Nanobody design against a DUF4224 domain-containing protein

The target is a DUF4224 domain-containing protein from Alcaligenaceae.

Target sequence: MPETSILLKRPELEELTGTKQPLRMAAWLERRHWVYEPPERRGEIPKVSRQHFEDRMSGKSTTPRRSGPRVDFFLTS

Starting nanobody, numbered sequentially along the chain: QVQLVETGGGLVQAGGSLRLSCVASGGTFNFNVWGWFRQAPGKERDFVAGIMWKTGGTYYQDSVKGRFTISRDNAKNTVYLQMNSLKPEDTAVYYCKALRPSPDDDPDDIEVWGRGTLVTVSS

The two are predicted to dock like this:
């Protein structure tokens, strides 16, 4: 029975990206080709769906064929 | 230089259990994301389970959900994989991985792999 929000919570995103600063969180997500929405207001974290996060953690959201590294939460490049 | 060492592998009958350990040593342990991967002979390395060090969030490949449990012990800088109800298809070399994400472009994220430990499940 899921009791989690549809979006990642701040502590989860802080740990994933290694920073507490929302703009740096967004930069981390962008560099690794995550799907997210930028914050609408100052101080808000980027919006990352929990489903996308879980897909990336499980390896289901493998990157398309590109010269760059595969983008997942383990950063296997 | 941080090193990861896996232990706990071995031969076990189907239906049995094993507990793998991954111990980090030799440096500063600022790794946020830890996980287990496995590679069966002739196959690609597959994700098995992951854990967020601080928040404790856990994640599992569908084929191991309900059978495997990842956990950590902060005091020992150790991540565990409890493997229950083992099946022959779980036979593989199991690797531990730790990741320190970089919030900036420089330096890149830091990742460390262990050398692996063999798990063989016989019928």
């Amino acid at each position: 029975m899921p009791e989690t929000s549809i979006l990642l919570k701040r502590p989860e995103l802080e740990e994933l990206t290694g920073t507490k600063q929302p703009l740096r969180m967004a930069a981390w997500l962008e560099r690794r080709h995550w799907v997210y929405e930028p914050p609408e207001r100052r101080g808000e974290i980027p919006k990352v769906s929990r489903q996308h996060f879980e897909d990336r953690m499980s390896g289901k959201s493998t990157t398309p064929r590109r010269s760059g590294p595969r983008v997942d939460f383990f950063l296997t490049s | 230089q941080v090193q990861l060492v896996e232990t706990g592998g071995g031969l076990v009958q189907a239906g049995g259990s094993l507990r793998l350990s991954c111990v980090a040593s030799g440096g500063t342990f600022n790794f946020n994301v830890w996980g287990w991967f496995r590679q069966a002979p002739g196959k690609e390395r597959d994700f098995v389970a992951g854990i967020m060090w601080k928040t404790g969030g856990t994640y599992y490949q569908d084929s191991v959900k309900g059978r495997f449990t990842i956990s950590r012990d902060n005091a020992k800088n150790t991540v565990y994989l409890q493997m229950n109800s083992l099946k022959p298809e779980d036979t593989a070399v199991y690797y531990c991985k730790a990741l320190r994400p970089s919030p900036d472009d420089d330096p890149d994220d830091i990742e460390v792999w262990g050398r692996g430990t063999l798990v063989t499940v016989s019928s």

Every structure and outcome here comes from computational prediction rather than measurement.

1. How does T55V rate as a change to predicted binding? Neutral, most likely. The mutation replaces a hydroxyl with a methyl group in the binder's CDR2. Neither the starting design nor this candidate has a reliable placement on the target, so there are no contacts to compare. The starting design remains the current lead.

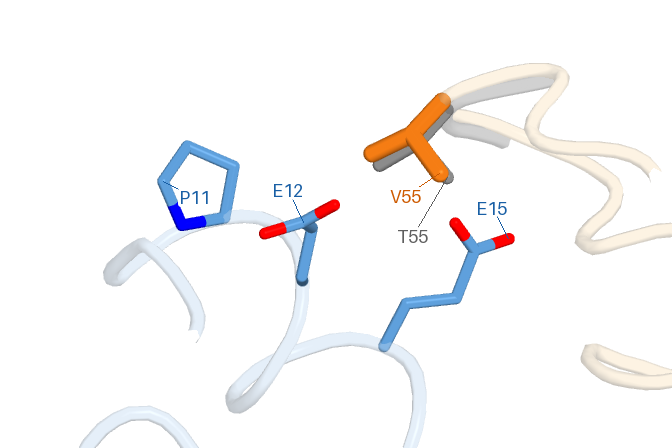
T55V near target P11, E12 and E15, with the old side chain in gray, the new one in orange and target residues in blue. Each close-up shows one of several predicted models, with close polar atoms joined by dashes; the text follows the consensus of the predictions, so the two can differ.

2. In which direction does V33I/M52L push predicted binding? Upward. The binder now takes up a well-defined position, with I33 in CDR1 resting against target L16 and M57, and L52 in CDR2 against target E12, E15 and F53. Branched hydrocarbon side chains plausibly suit this partly hydrophobic helical surface, though neither mutation can be credited alone. Both are carried forward in the current lead.

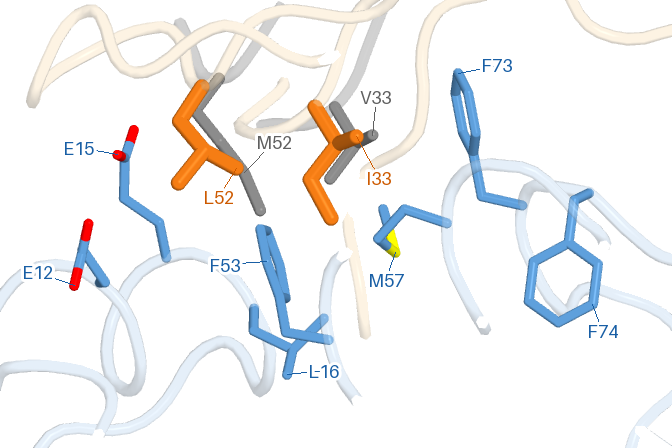
V33I/M52L with target E12, E15, L16, F53 and M57.

3. Does S102D/D109G sacrifice predicted binding strength? Yes, a great deal of it. In the current lead's CDR3, S102 makes a backbone hydrogen bond with target W28, and D109 forms a salt bridge with target R32. The candidate cannot be placed with confidence. Losing the charge pair, adding a charge near the target's tryptophan or loosening the loop with glycine could each contribute.

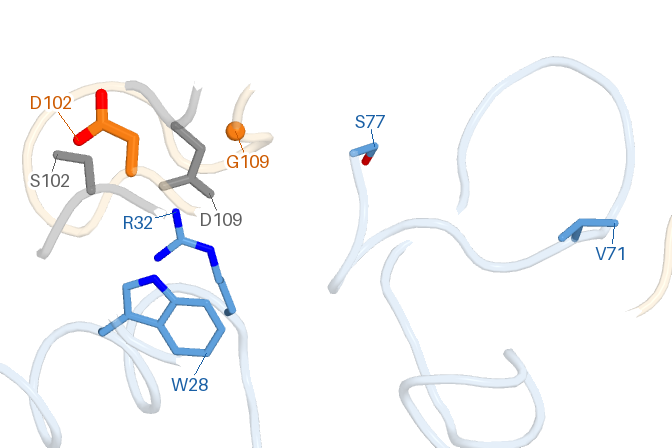
S102D/D109G with target W28, R32, V71 and S77.

4. How does W53A/P101T rate for modelled binding? Harmful, most likely. Binder W53 in CDR2 has a backbone hydrogen bond with target E15, while P101 in CDR3 sits against target L16, T17 and W28. With both replaced, the binding geometry becomes uncertain. A large aromatic group and a rigid ring disappear together, so their effects cannot be separated.

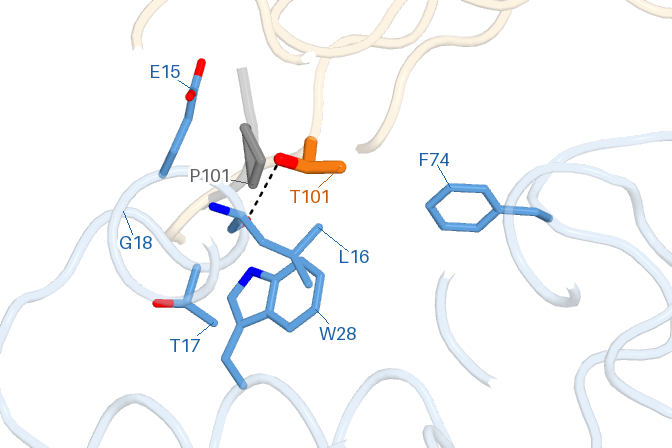
P101T with target L16, T17, G18 and W28.

5. Which way does K97L move predicted binding? Downward. Neither lysine nor leucine at this CDR3 position touches the target consistently, and binder I33 and L99 actually gain packing against target F74. The contacts do not explain the decline, and the current lead keeps K97.

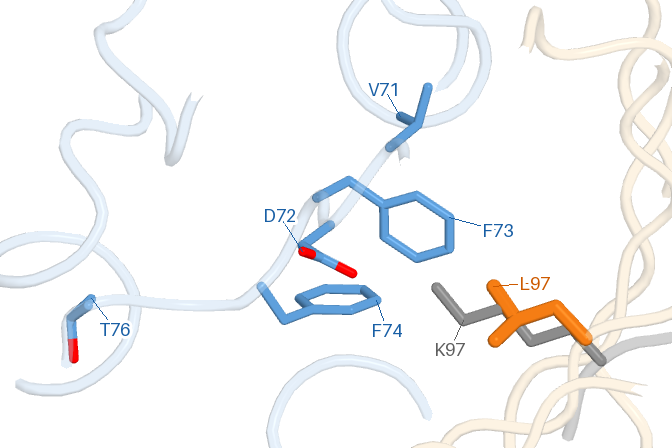
K97L with target V71, D72, F73 and F74.

6. Does N32V cost the binder any expected binding strength? Yes, the loss is large. N32 in CDR1 lies against target E15 and hydrogen bonds to its backbone. Valine's side chain cannot make that bond, which may be why the candidate has no dependable position on the target.

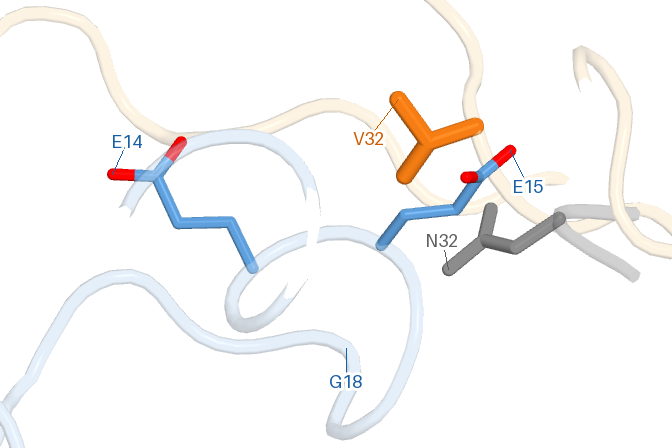
N32V with target E14, E15 and G18.

7. How should D109I be rated for predicted binding? Very harmful, most likely. This mutation removes the CDR3 carboxylate that pairs with target R32, and the modelled complex becomes unreliable. Because nothing else changes, the result suggests that the salt bridge matters and that hydrophobic bulk is a poor substitute.

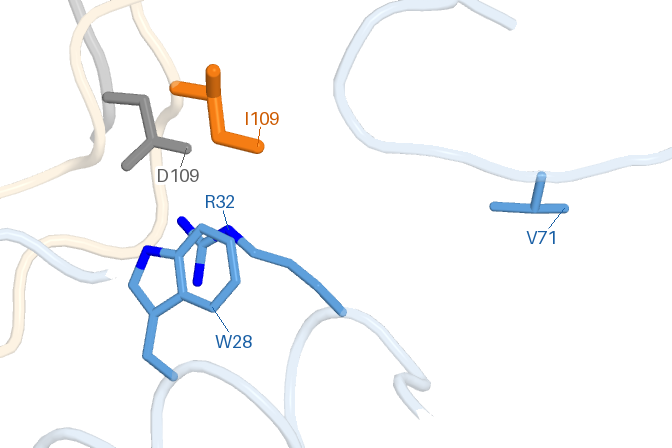
D109I with target W28, R32 and V71.

8. In which direction does P101Q push modelled binding? Sharply downward. The CDR3 proline fits against target L16, T17 and W28, whereas the glutamine candidate finds no clear docking position. A flexible, polar side chain probably replaces neither the ring's compact packing nor its restraint on the loop.

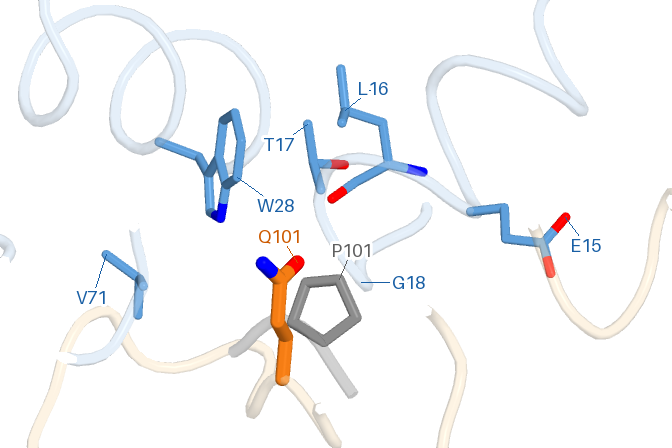
P101Q with target L16, T17, G18 and W28.

9. Does N32D/D109Y give up predicted binding strength? Yes, by a wide margin. Aspartate at binder position 32 lacks the amide that can donate a hydrogen bond to the backbone of target E15, and it brings negative charge near that glutamate. Tyrosine at binder position 109 cannot form the salt bridge with target R32. Either change could account for the poorly defined complex.

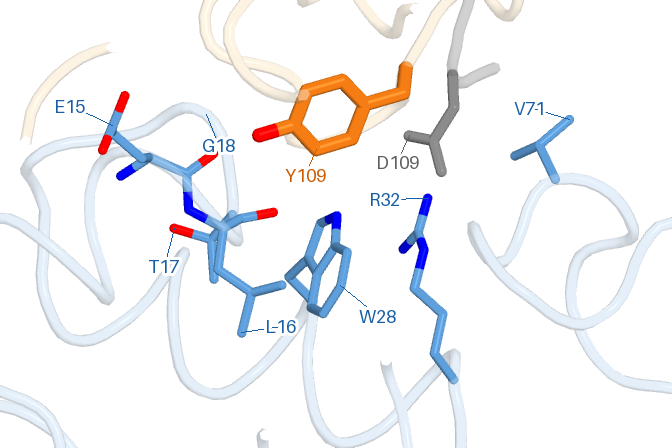
D109Y laid onto the earlier design's pose, with target W28, R32 and V71.

10. How does P101G/D109S rate as a change to expected binding? Strongly harmful, in all likelihood. CDR3 loses both the ring that meets target L16, T17 and W28 and the charge that meets target R32, and no trustworthy arrangement emerges. The blame cannot be divided, but the outcome agrees with the single mutations at both positions.

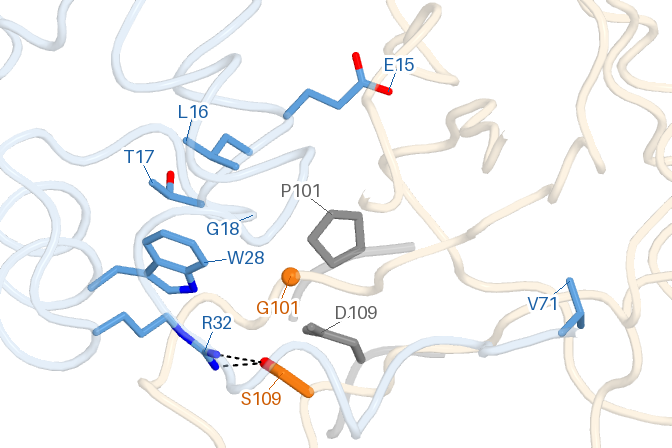
P101G/D109S with target L16, T17, W28 and R32.

11. Where does I33Y send predicted binding? Downward. I33 in CDR1 nestles against target L16 and M57, and with tyrosine there the binder's placement is in doubt. The larger, flat ring with its polar tip may fit this hydrophobic patch less well than a branched aliphatic group.

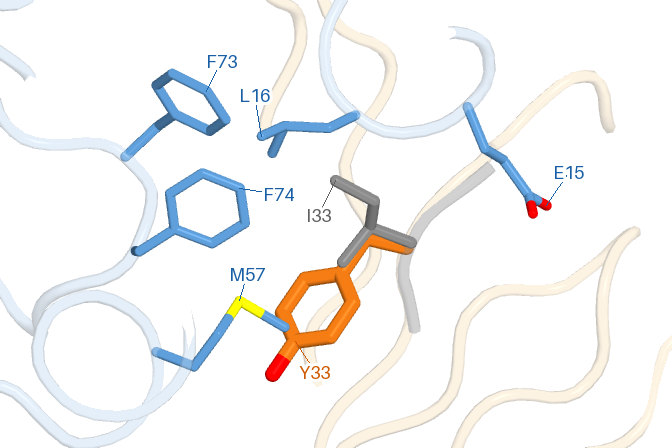
I33Y with target L16, M57, F73 and F74.

12. Does W53H sacrifice modelled binding strength? Yes, strength is lost. W53 in CDR2 engages target E15 through a backbone hydrogen bond, which histidine could in principle keep, yet the candidate does not dock convincingly. That contact leaves the result unexplained, although tryptophan's bulk may help to shape the loop.

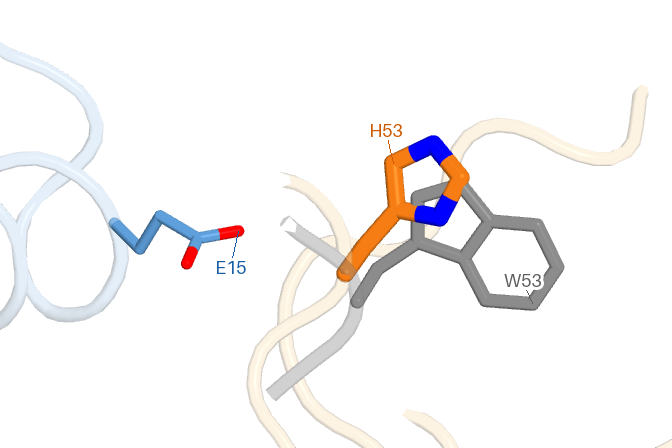
W53H with target E15.

13. What rating does L52N earn for predicted binding? Very harmful, most likely. L52 in CDR2 lies against target E12, E15 and F53, while the asparagine candidate has no settled position. The two side chains are similar in size, so polarity is the likelier problem: an amide is a poor partner for a phenyl ring and the hydrocarbon stems of glutamates.

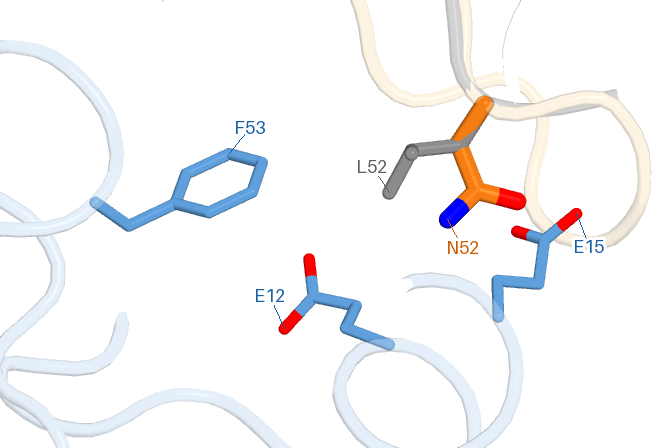
L52N laid onto the earlier design's pose, with target E12, E15 and F53.

14. In which direction does T55V push predicted binding when added to V33I/M52L? Sharply upward. T55 in CDR2 touches target P11 and makes both a backbone and a side-chain hydrogen bond with target E15. Valine keeps the packing and the backbone bond but gives up the side-chain bond. A methyl group may suit the neighboring proline better and cost less to remove from water than a hydroxyl. The same mutation is neutral in the starting design, so its benefit appears to depend on the earlier pair. The current lead becomes V33I/M52L/T55V.

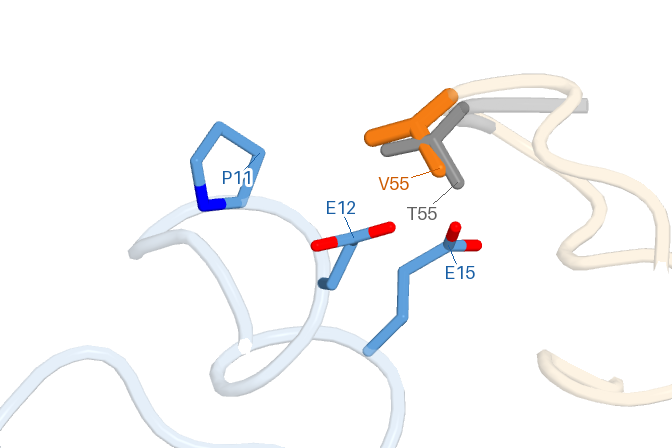
T55V with target P11, E12 and E15.

15. Does I33G cost any expected binding strength? Yes, a great deal. In the current lead, I33 in CDR1 reaches a hydrophobic cluster of target L16, M57, F73 and F74. Glycine has no side chain to fill that space and may also loosen the loop, which would explain why the binder can no longer be positioned reliably.

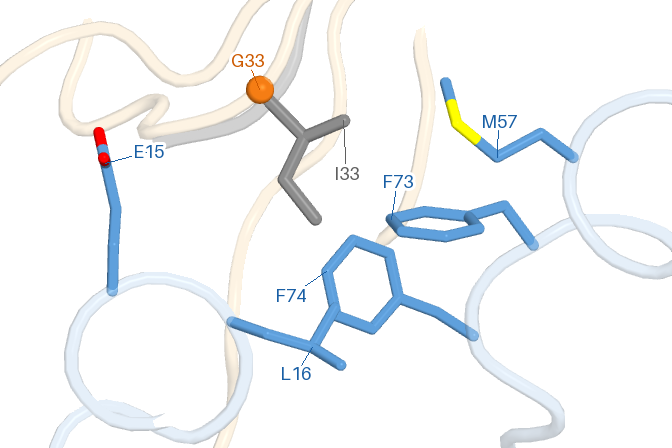
I33G with target L16, M57, F73 and F74.

16. How does G35F/Y59N rate for modelled binding? Very harmful, most likely. In CDR1, F35 reaches target M57, where glycine has no lasting contact. In CDR2, however, Y59 covers target F53, E54 and M57, and asparagine retains only E54. A backbone hydrogen bond with target R31 also shifts from binder P103 to D104. Lost aromatic packing could be responsible, as could crowding by the new phenylalanine, and neither mutation is kept.

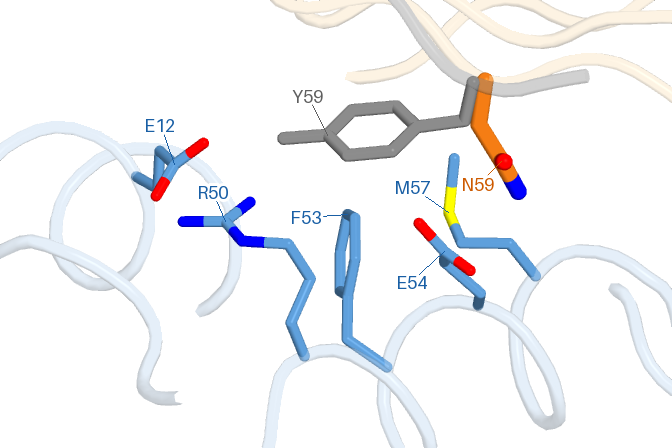
Y59N with target F53, E54 and M57.

17. Which way does G57T move predicted binding? Upward. G57 in CDR2 makes no consistent contact, whereas threonine both touches target E12 and hydrogen bonds to it. Elsewhere, binder D62 gains a salt bridge with target K60, and binder D104 a backbone hydrogen bond with target R31. In exchange, the binder loses W53's backbone bond with target E15, Y59's packing against target E54 and P101's against target W28. A small hydroxyl-bearing partner for the glutamate plausibly drives the gain, though these wider shifts may contribute. G57T joins the current lead.

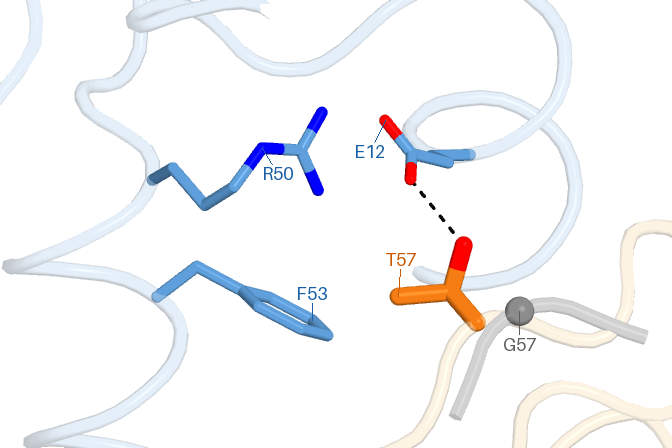
G57T with target E12, R50 and F53.

The best design overall is V33I/M52L/T55V/G57T, which has a confidently modelled interface and is predicted to bind far better than the starting nanobody.

Final sequence: QVQLVETGGGLVQAGGSLRLSCVASGGTFNFNIWGWFRQAPGKERDFVAGILWKVGTTYYQDSVKGRFTISRDNAKNTVYLQMNSLKPEDTAVYYCKALRPSPDDDPDDIEVWGRGTLVTVSS

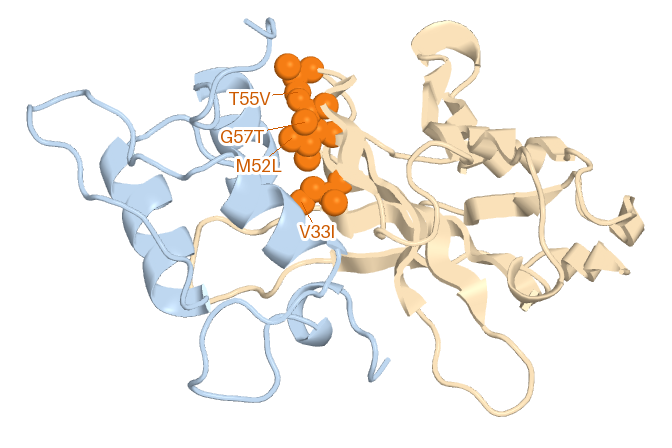
The whole final complex, with the target in pale blue, the binder in pale orange and the side chains of V33I/M52L/T55V/G57T as orange spheres.

The predictions favor a binder that meets this target's helices with branched, nonpolar side chains: I33 against target L16 and M57, L52 against target E12, E15 and F53, and V55 against target P11 and E12. Binder Y59 adds aromatic packing against target F53 and M57. In the final model, framework F37 and F47 also meet target F73, and binder K97 and L99 meet target F74, although of these only K97 is varied.

Around that packing, the predictions favor small polar groups with specific partners: the amide of binder N32 for the backbone of target E15, and the hydroxyl of binder T57 for target E12. In CDR3 they favor a rigid P101 against target L16 and T17, and an acidic D109 opposite target R32. Binder D104 and D105 form further salt bridges with target R24 and R31, respectively, though no candidate tests them.

The changes to avoid in the binder, according to the predictions, are glycine or tyrosine at position 33, a polar amide at 52, valine at 32, histidine at 53, leucine at 97, and loss of the proline at 101 or the negative charge at 109. Extra contacts alone do not ensure better predicted binding, and at position 55 a nonpolar side chain is favored even at the cost of a hydrogen bond.